The target, ribosomal silencing factor RsfS from Deferribacterales: MAEDTLLKDIVQFLDDKKAEHIEIYKIAEKSSLADYLVIATANSNTHANSLADFILHELKGKKIEPQGLDGYRVSKWICIDFGYILLNIMCEDERNYYNLESIWGGCTKIDASQFIEAPQKQN

The starting nanobody, numbered sequentially along its chain: EVQLQESGGGLVQAGGSLRLSCAASGSIAGYLTVGWYRQAPGKQREVVAVIVGSLQIIYVDSVKGRFTISRDNAKNTVYLQMNSLKPEDTAVYYCNVRNSTDDPTDEWGKGTLVTVSS

The predicted pose of the binder on its target:
């Protein structure tokens, strides 16, 4: 319940602020780093930091603080540790350079679209 | 700007261990990533292990459980402990740091050869 809520919030916040290519890997079976690894693409360093700012602010309002934060304000790759969720916000060139999807591709992937509410879309 | 020098390579029998060191000429604390890469003859360079900030360590699947990366910022040194070595681990091992800023820069060491015999 709480696990699903935080993951949903993070993914929704990323989508609300126009992050692209949001991937979720269930990594608990293969790593002690976290239960979930989330990767999202930002279009610039400024955009990456704006995503991080928004997510940190919104979750602080819910009394959720990060346990760790790397690359914030200076990097094209920002890592935020929310305990059982490790969030990676990366500019496209850094994401391609490290190709984290190939490293974690053996883990179960969760479809991020199931967490994204599409307002204005009634189809 | 920062210069990197690897050491600790050599010839070892399969099942053996080696510890690689990468000494930096200055502080490496400002780089987001510090890592080890390897290149076998006739192959492309590949990631072996990368420390990302203070939160994340990445290993290629073939070395998970056998290799351990670590760093000592006070000594400006990065280590790769390699256990249970296999002939497939034979390669030149390179140390790298990368700042991942708006104008990203890499610094690479010259490499150290590791040969694992059967």
């Amino acid at each position: 319940m709480a696990e699903d809520t935080l993951l949903k919030d993070i993914v929704q916040f990323l989508d609300d602020k126009k992050a692209e290519h949001i991937e979720i890997y269930k990594i608990a079976e293969k790593s002690s780093l976290a239960d979930y690894l989330v990767i999202a693409t930002a279009n610039s360093n400024t955009h990456a930091n704006s995503l991080a700012d928004f997510i940190l602010h919104e979750l602080k309002g819910k009394k959720i603080e990060p346990q760790g934060l790397d690359g914030y304000r200076v990097s094209k790759w920002i890592c935020i540790d929310f305990g059982y969720i490790l969030l990676n916000i990366m500019c496209e060139d850094e994401r391609n350079y490290y190709n984290l999807e190939s490293i974690w591709g053996g883990c179960t992937k969760i479809d991020a679209s199931q967490f994204i509410e599409a307002p204005q879309k009634q189809n | 700007e920062v210069q990197l020098q690897e050491s600790g390579g050599g010839l070892v029998q399969a099942g053996g261990s080696l510890r690689l060191s990468c000494a930096a000429s200055g502080s490496i604390a400002g780089y987001l990533t510090v890592g080890w890469y390897r290149q076998a003859p006739g192959k492309q360079r590949e990631v072996v292990a990368v420390i990302v900030g203070s939160l994340q360590i990445i290993y290629v699947d073939s070395v998970k459980g056998r290799f351990t990366i670590s760093r000592d910022n006070a000594k400006n040194t990065v280590y790769l402990q390699m256990n249970s070595l296999k002939p497939e681990d034979t390669a030149v091992y390179y140390c790298n740091v990368r700042n991942s800023t708006d104008d990203p820069t890499d610094e690479w060491g010259k490499g150290t050869l590791v040969t694992v015999s059967s």

The site ran across the target's strands, including Asp70 and Trp77, and onto helical residues such as Glu94, Tyr97 and Tyr98. Nothing here was measured: all structures and effects are predictions. Each design was made from the best one so far, the parent. Mutated residues are always the nanobody's, and the partners they contact are the target's.

The first design changed Ser54 to Thr and Leu55 to Ile in CDR2. Both old residues hydrogen-bonded to Asp70, and Leu55 also lay across Gly68, Leu69, Cys79 and Asp81. Together, the mutations improved predicted binding. The new residues kept those contacts, and the nanobody's Gln56 reached Cys79. Beta-branched side chains may have steadied the loop, though neither mutation can be credited alone. This became the parent.

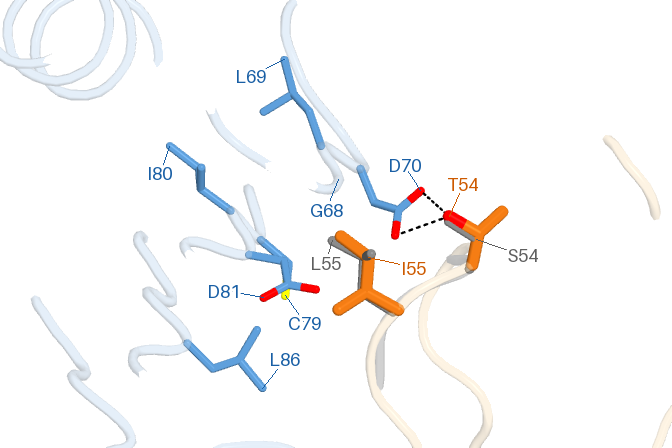
Ser54 to Thr and Leu55 to Ile near the target's Asp70 and Cys79, with old side chains gray, new ones orange and target residues blue. Dashes in these pictures mark polar contacts in a single prediction; the text counts only contacts that most of the models share.

Next came Leu32 to Tyr in CDR1, where the leucine rested against Asp70 and Trp77. The computed effect on binding was favorable. Tyrosine extended the contact to Gly71 and Ser75 and hydrogen-bonded to the backbone of Trp77. A broad ring with a polar tip probably suited this partly polar surface, outweighing contacts lost at nanobody positions 56 and 100. Tyr32 was carried forward.

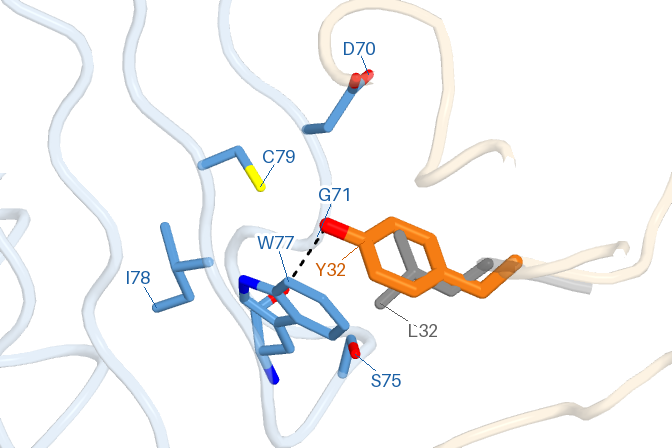
Leu32 to Tyr beside the target's Asp70, Gly71, Ser75 and Trp77.

Gly53 to His was paired with Ile55 to Val in CDR2. The glycine only grazed Asp70, while the isoleucine covered the patch from Gly68 to Asp81. In silico, affinity fell far below the parent's. His53 hydrogen-bonded to Asp70, but Val55 no longer reached Gly68, Leu69 or Asp81. Lost coverage, or strain from replacing a loop glycine, could have been responsible.

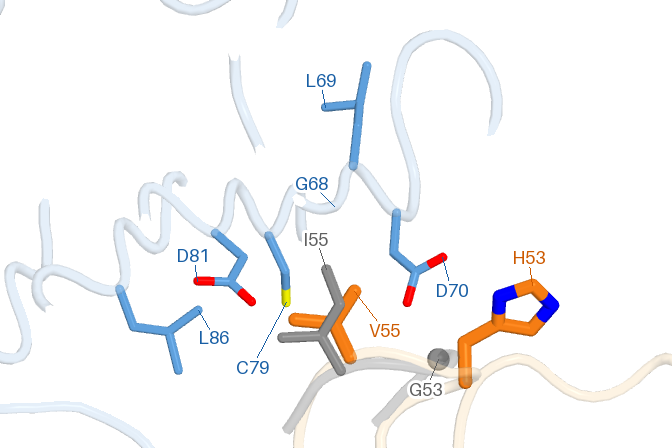
Gly53 to His and Ile55 to Val near the target's Leu69, Asp70 and Cys79.

Another design combined Tyr32 to Pro with Arg98 to Tyr in CDR3. Tyr32 sat against Trp77 and its neighbors, and Arg98 formed a salt bridge with Glu94 while leaning on the target's Tyr97 and Tyr98. The variant was predicted to be a much weaker binder. Proline made no lasting contact, and the adjacent nanobody Thr33 lost contacts too. The new tyrosine hydrogen-bonded to Glu94 but could not pair charges with it, so both mutations plausibly hurt.

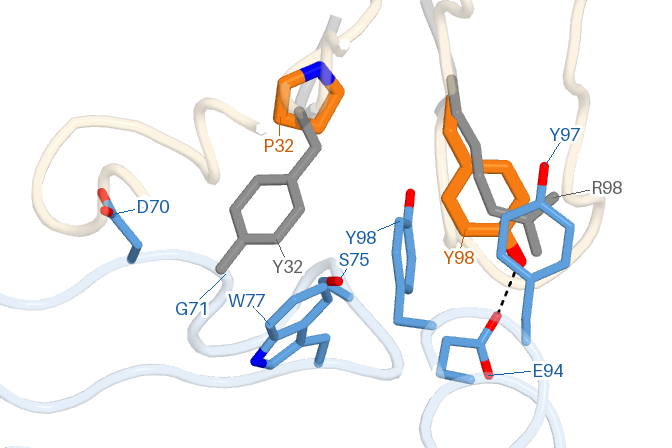
Tyr32 to Pro and Arg98 to Tyr with the target's Trp77, Glu94, Tyr97 and Tyr98.

Tyr32 to Thr came with Ile57 to Met in CDR2. The tyrosine spanned Asp70, Gly71, Ser75 and Trp77, whereas Ile57 merely brushed Leu33. These mutations impaired modelled binding. Met57 remained peripheral, and Thr32 hardly reached Ser75 or Trp77, making the missing ring the likelier cause.

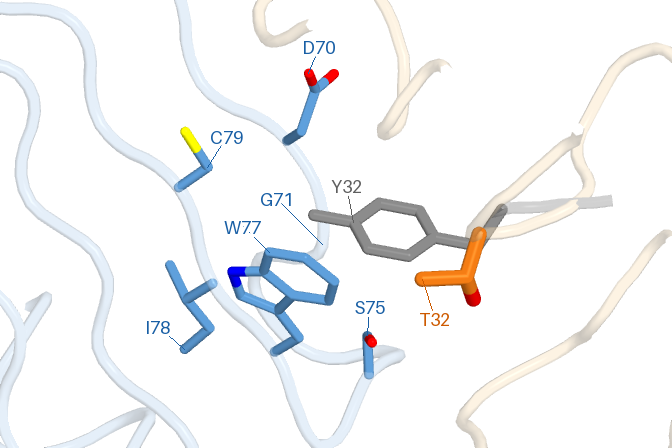
Tyr32 to Thr near the target's Asp70, Ser75 and Trp77.

Gln56 to Ser and Tyr59 to Gly followed, both in CDR2. Gln56 lay against Leu86 and hydrogen-bonded to Asn88, while Tyr59 skimmed Ile103. The predicted effect was strongly detrimental. Serine lost the Asn88 bond, presumably being too short, and Gly59 stayed at the margin. Removing the tyrosine may also have loosened the nanobody's own strand.

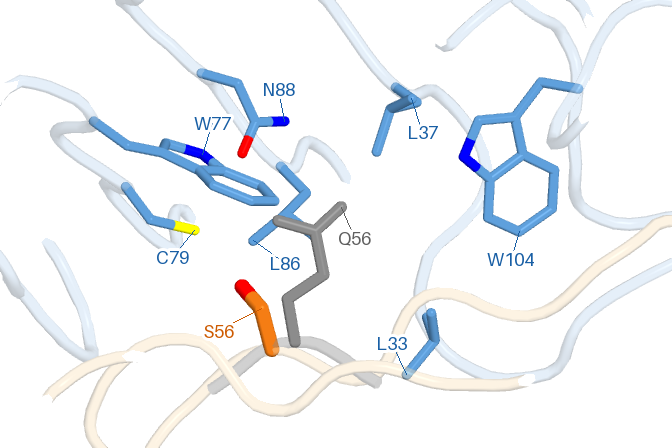
Gln56 to Ser near the target's Cys79, Leu86 and Asn88.

Val52 to Phe enlarged a CDR2 residue that sat on Trp77. Computed affinity declined sharply relative to the parent. Phenylalanine touched Asp70 and Cys79 as well as Trp77, but the nanobody's Tyr32 lost Ser75 and Trp77, including its hydrogen bond. The added bulk apparently displaced a more valuable neighbor.

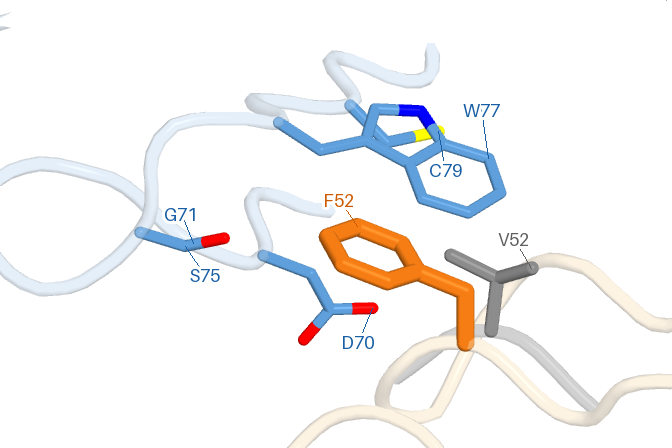
Val52 to Phe among the target's Asp70, Trp77 and Cys79.

Ile55 to Met was tried with Ser100 to His in CDR3. Ile55 covered the patch around Leu69 and Cys79, and Ser100 hydrogen-bonded to Glu94 and the Lys76 backbone. The variant was predicted to bind about as well as the parent. Methionine matched isoleucine's contacts, and histidine kept serine's bonds while adding one to the target's Tyr98. The extra contacts brought no net benefit, and the parent stayed.

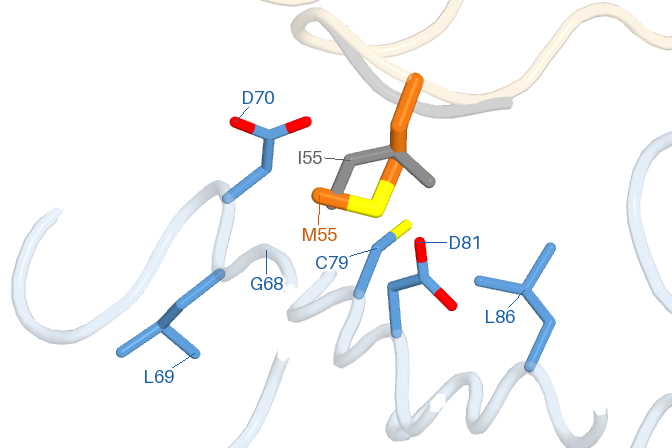
Ile55 to Met over the target's Gly68, Leu69, Asp70, Cys79 and Asp81.

Ile55 to Met appeared again, now with Tyr59 to His, replacing the residue over Leu69 and Cys79 and the one skimming Ile103. This pair weakened predicted binding. Met55 again kept the patch covered, and His59 remained marginal, so the contacts did not explain the loss. Both designs that replaced Tyr59 fared poorly, hinting at a structural role, but neither isolated it.

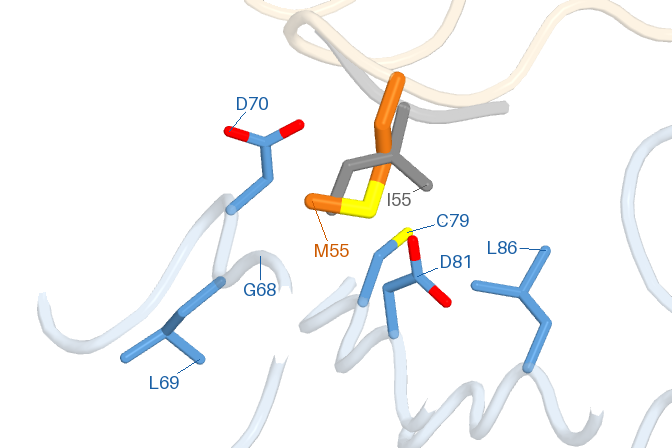
Ile55 to Met near the target's Leu69, Asp70 and Cys79.

In CDR3, Ser100 to Asn was combined with Thr101 to Gly. Ser100 bonded to Lys76 and Glu94, while Thr101 lightly touched Val74 and Lys76. The modelled effect on binding was favorable. Asparagine kept serine's hydrogen bonds and added others to Ser75 and the target's Tyr98. Gly101 made little contact but may have let the loop settle. The pair was carried forward as the new parent.

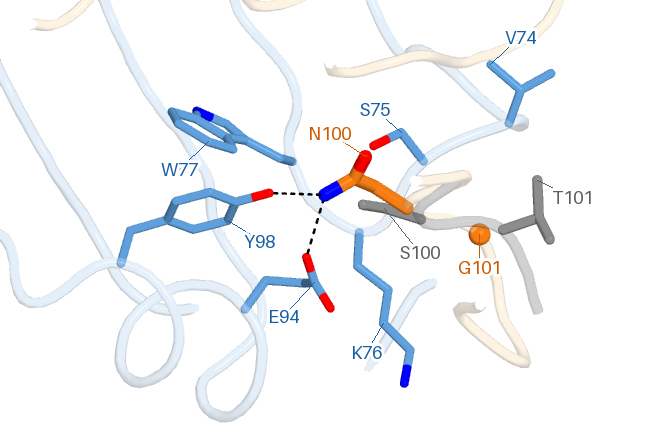
Ser100 to Asn and Thr101 to Gly near the target's Ser75, Lys76, Glu94 and Tyr98.

Val52 to Trp was paired with Asp102 to His in CDR3. The valine contacted Trp77, and the aspartate hydrogen-bonded to Asn45. In silico, affinity dropped far below the parent's, and no reliable complex emerged. Given the phenylalanine result, crowding at position 52 seemed likely, although His102 may have contributed.

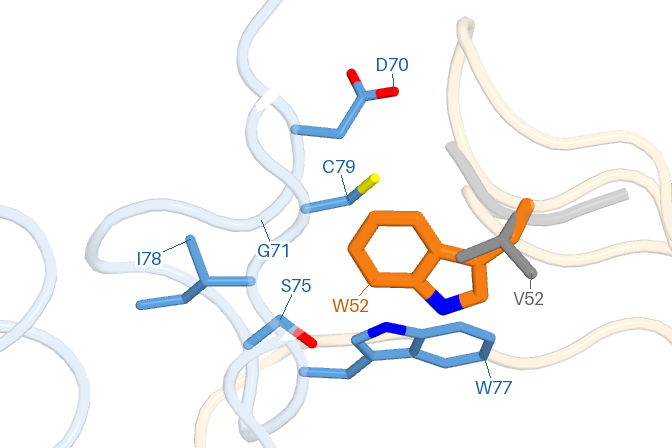
Val52 to Trp near the target's Asp70, Trp77 and Cys79.

Asp106 to Glu lengthened a CDR3 residue that hydrogen-bonded to Tyr97. The variant was predicted to be about as effective a binder as the parent. Glutamate kept the bond, suggesting that either carboxylate could reach. Asp106 was retained.

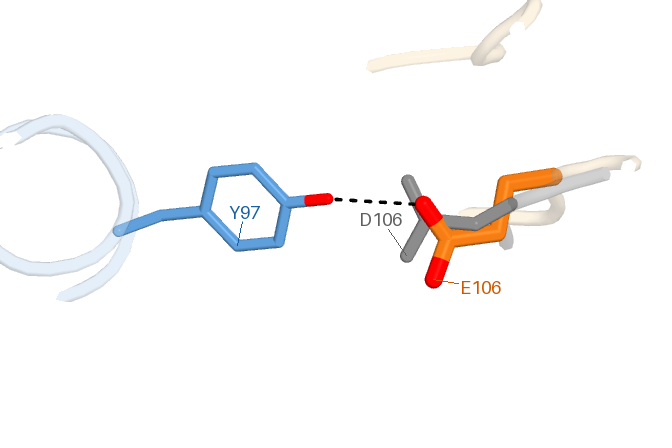
Asp106 to Glu beside the target's Tyr97.

Arg98 to Ile replaced the residue that paired with Glu94 and rested on Tyr97. On its own, this mutation severely impaired predicted binding, leaving no trustworthy pose. Isoleucine lacks both arginine's charge and its reach, so the salt bridge was probably an anchor, consistent with the earlier tyrosine variant.

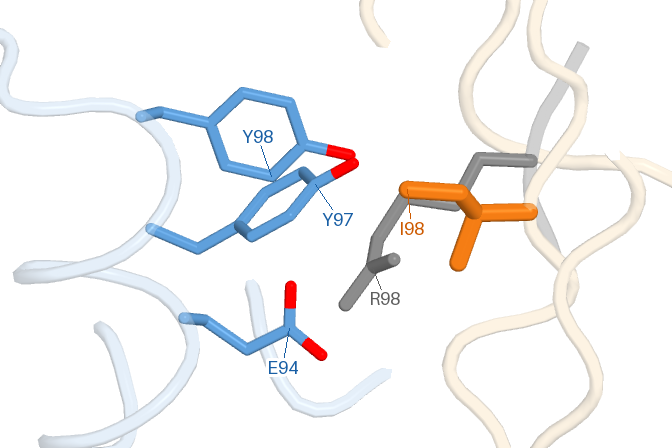
Arg98 to Ile with the target's Glu94, Tyr97 and Tyr98.

Ile58 to Leu altered a CDR2 residue lying against Ile103. The computed effect was essentially neutral. Leucine also touched Trp77 and Trp104, but this hydrophobic patch seemed to accept either shape. The parent was unchanged.

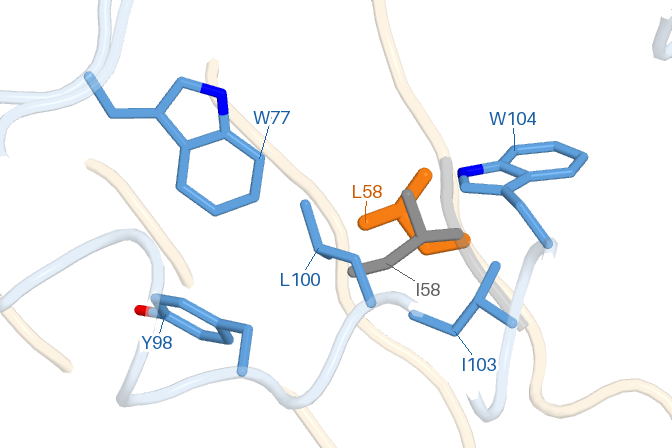
Ile58 to Leu near the target's Trp77, Ile103 and Trp104.

Gly53 to Tyr came with Asn100 to Gln. Gly53 sat at the edge of Asp70, and Asn100 bonded to Ser75, Lys76, Glu94 and the target's Tyr98. Predicted affinity declined steeply. Tyr53 lay against Asp70 and Gly71, while the nanobody's Tyr32 lost Gly71, Ser75 and its Trp77 bond. Gln100 gave up all of asparagine's hydrogen bonds and contacted only Val74. Crowding at 53 and a poor fit at 100 were both plausible causes.

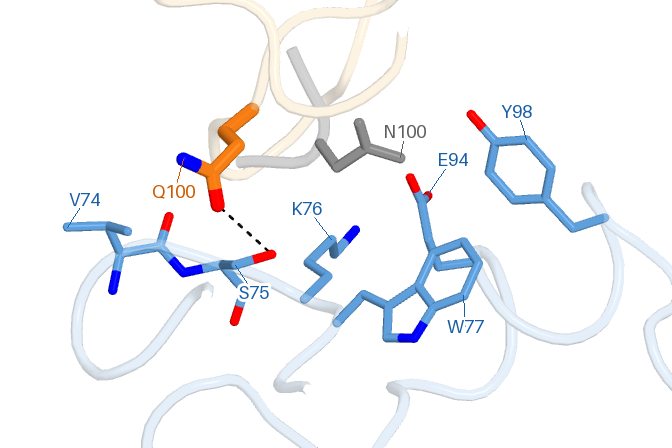
Asn100 to Gln near the target's Val74, Ser75, Lys76, Glu94 and Tyr98.

Gln56 to His was combined with Arg98 to Met. Gln56 touched Cys79 and Leu86 and bonded to Asn88, while Arg98 held Glu94. The variant was predicted to be a far weaker binder, with no dependable pose. Methionine cannot form the salt bridge, which may have been enough, so the effect of His56 remained unknown.

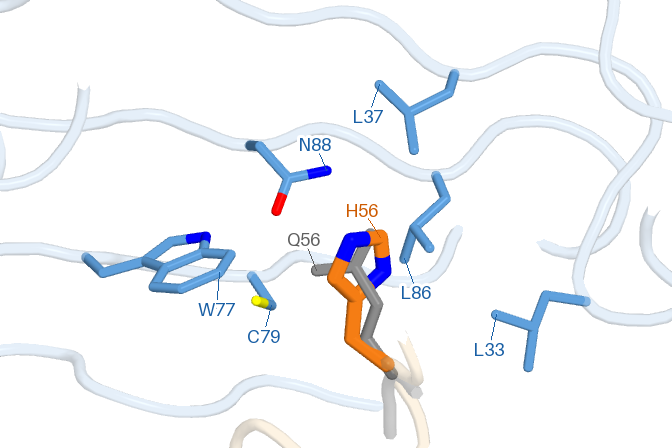
Gln56 to His, laid onto the parent's pose, near the target's Cys79, Leu86 and Asn88.

The best design overall carried Leu32 to Tyr, Ser54 to Thr, Leu55 to Ile, Ser100 to Asn and Thr101 to Gly: EVQLQESGGGLVQAGGSLRLSCAASGSIAGYYTVGWYRQAPGKQREVVAVIVGTIQIIYVDSVKGRFTISRDNAKNTVYLQMNSLKPEDTAVYYCNVRNNGDDPTDEWGKGTLVTVSS

Its interface was modelled with confidence, and it was predicted to bind far better than the starting nanobody. Its framework also took part, including a salt bridge from Asp61 to the target's Lys30.

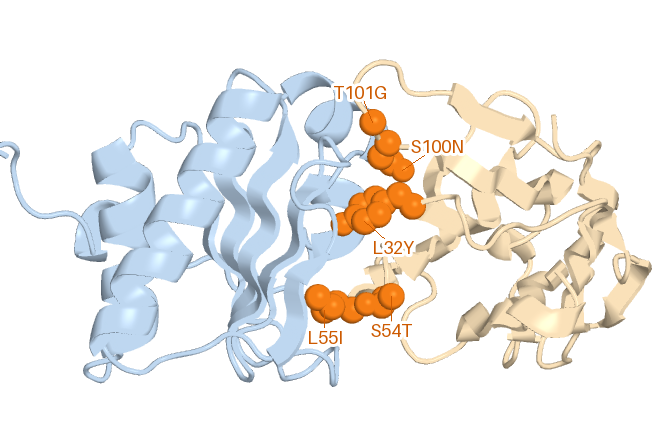
The final complex, target pale blue and nanobody pale orange, with side chains that differ from the start as orange spheres.

For this target, the predictions favored arginine at nanobody position 98 facing Glu94, and tyrosine at 32 beside a compact valine at 52, both against Trp77. In CDR2 they favored threonine at 54 bonding to Asp70, a hydrophobic residue such as isoleucine at 55 long enough to cover Leu69 and Cys79, and probably glutamine at 56 reaching Asn88. In CDR3, asparagine at 100 with glycine at 101 did best. Position 58 accepted isoleucine or leucine, and 106 either acidic residue.

The predictions argued against removing the charge at 98, shrinking 32 or putting an aromatic ring at 52. Bulk at 53 and replacement of Tyr59 also looked risky, though both were seen only alongside other mutations. Added contacts were of little use when they came at the expense of Tyr32's.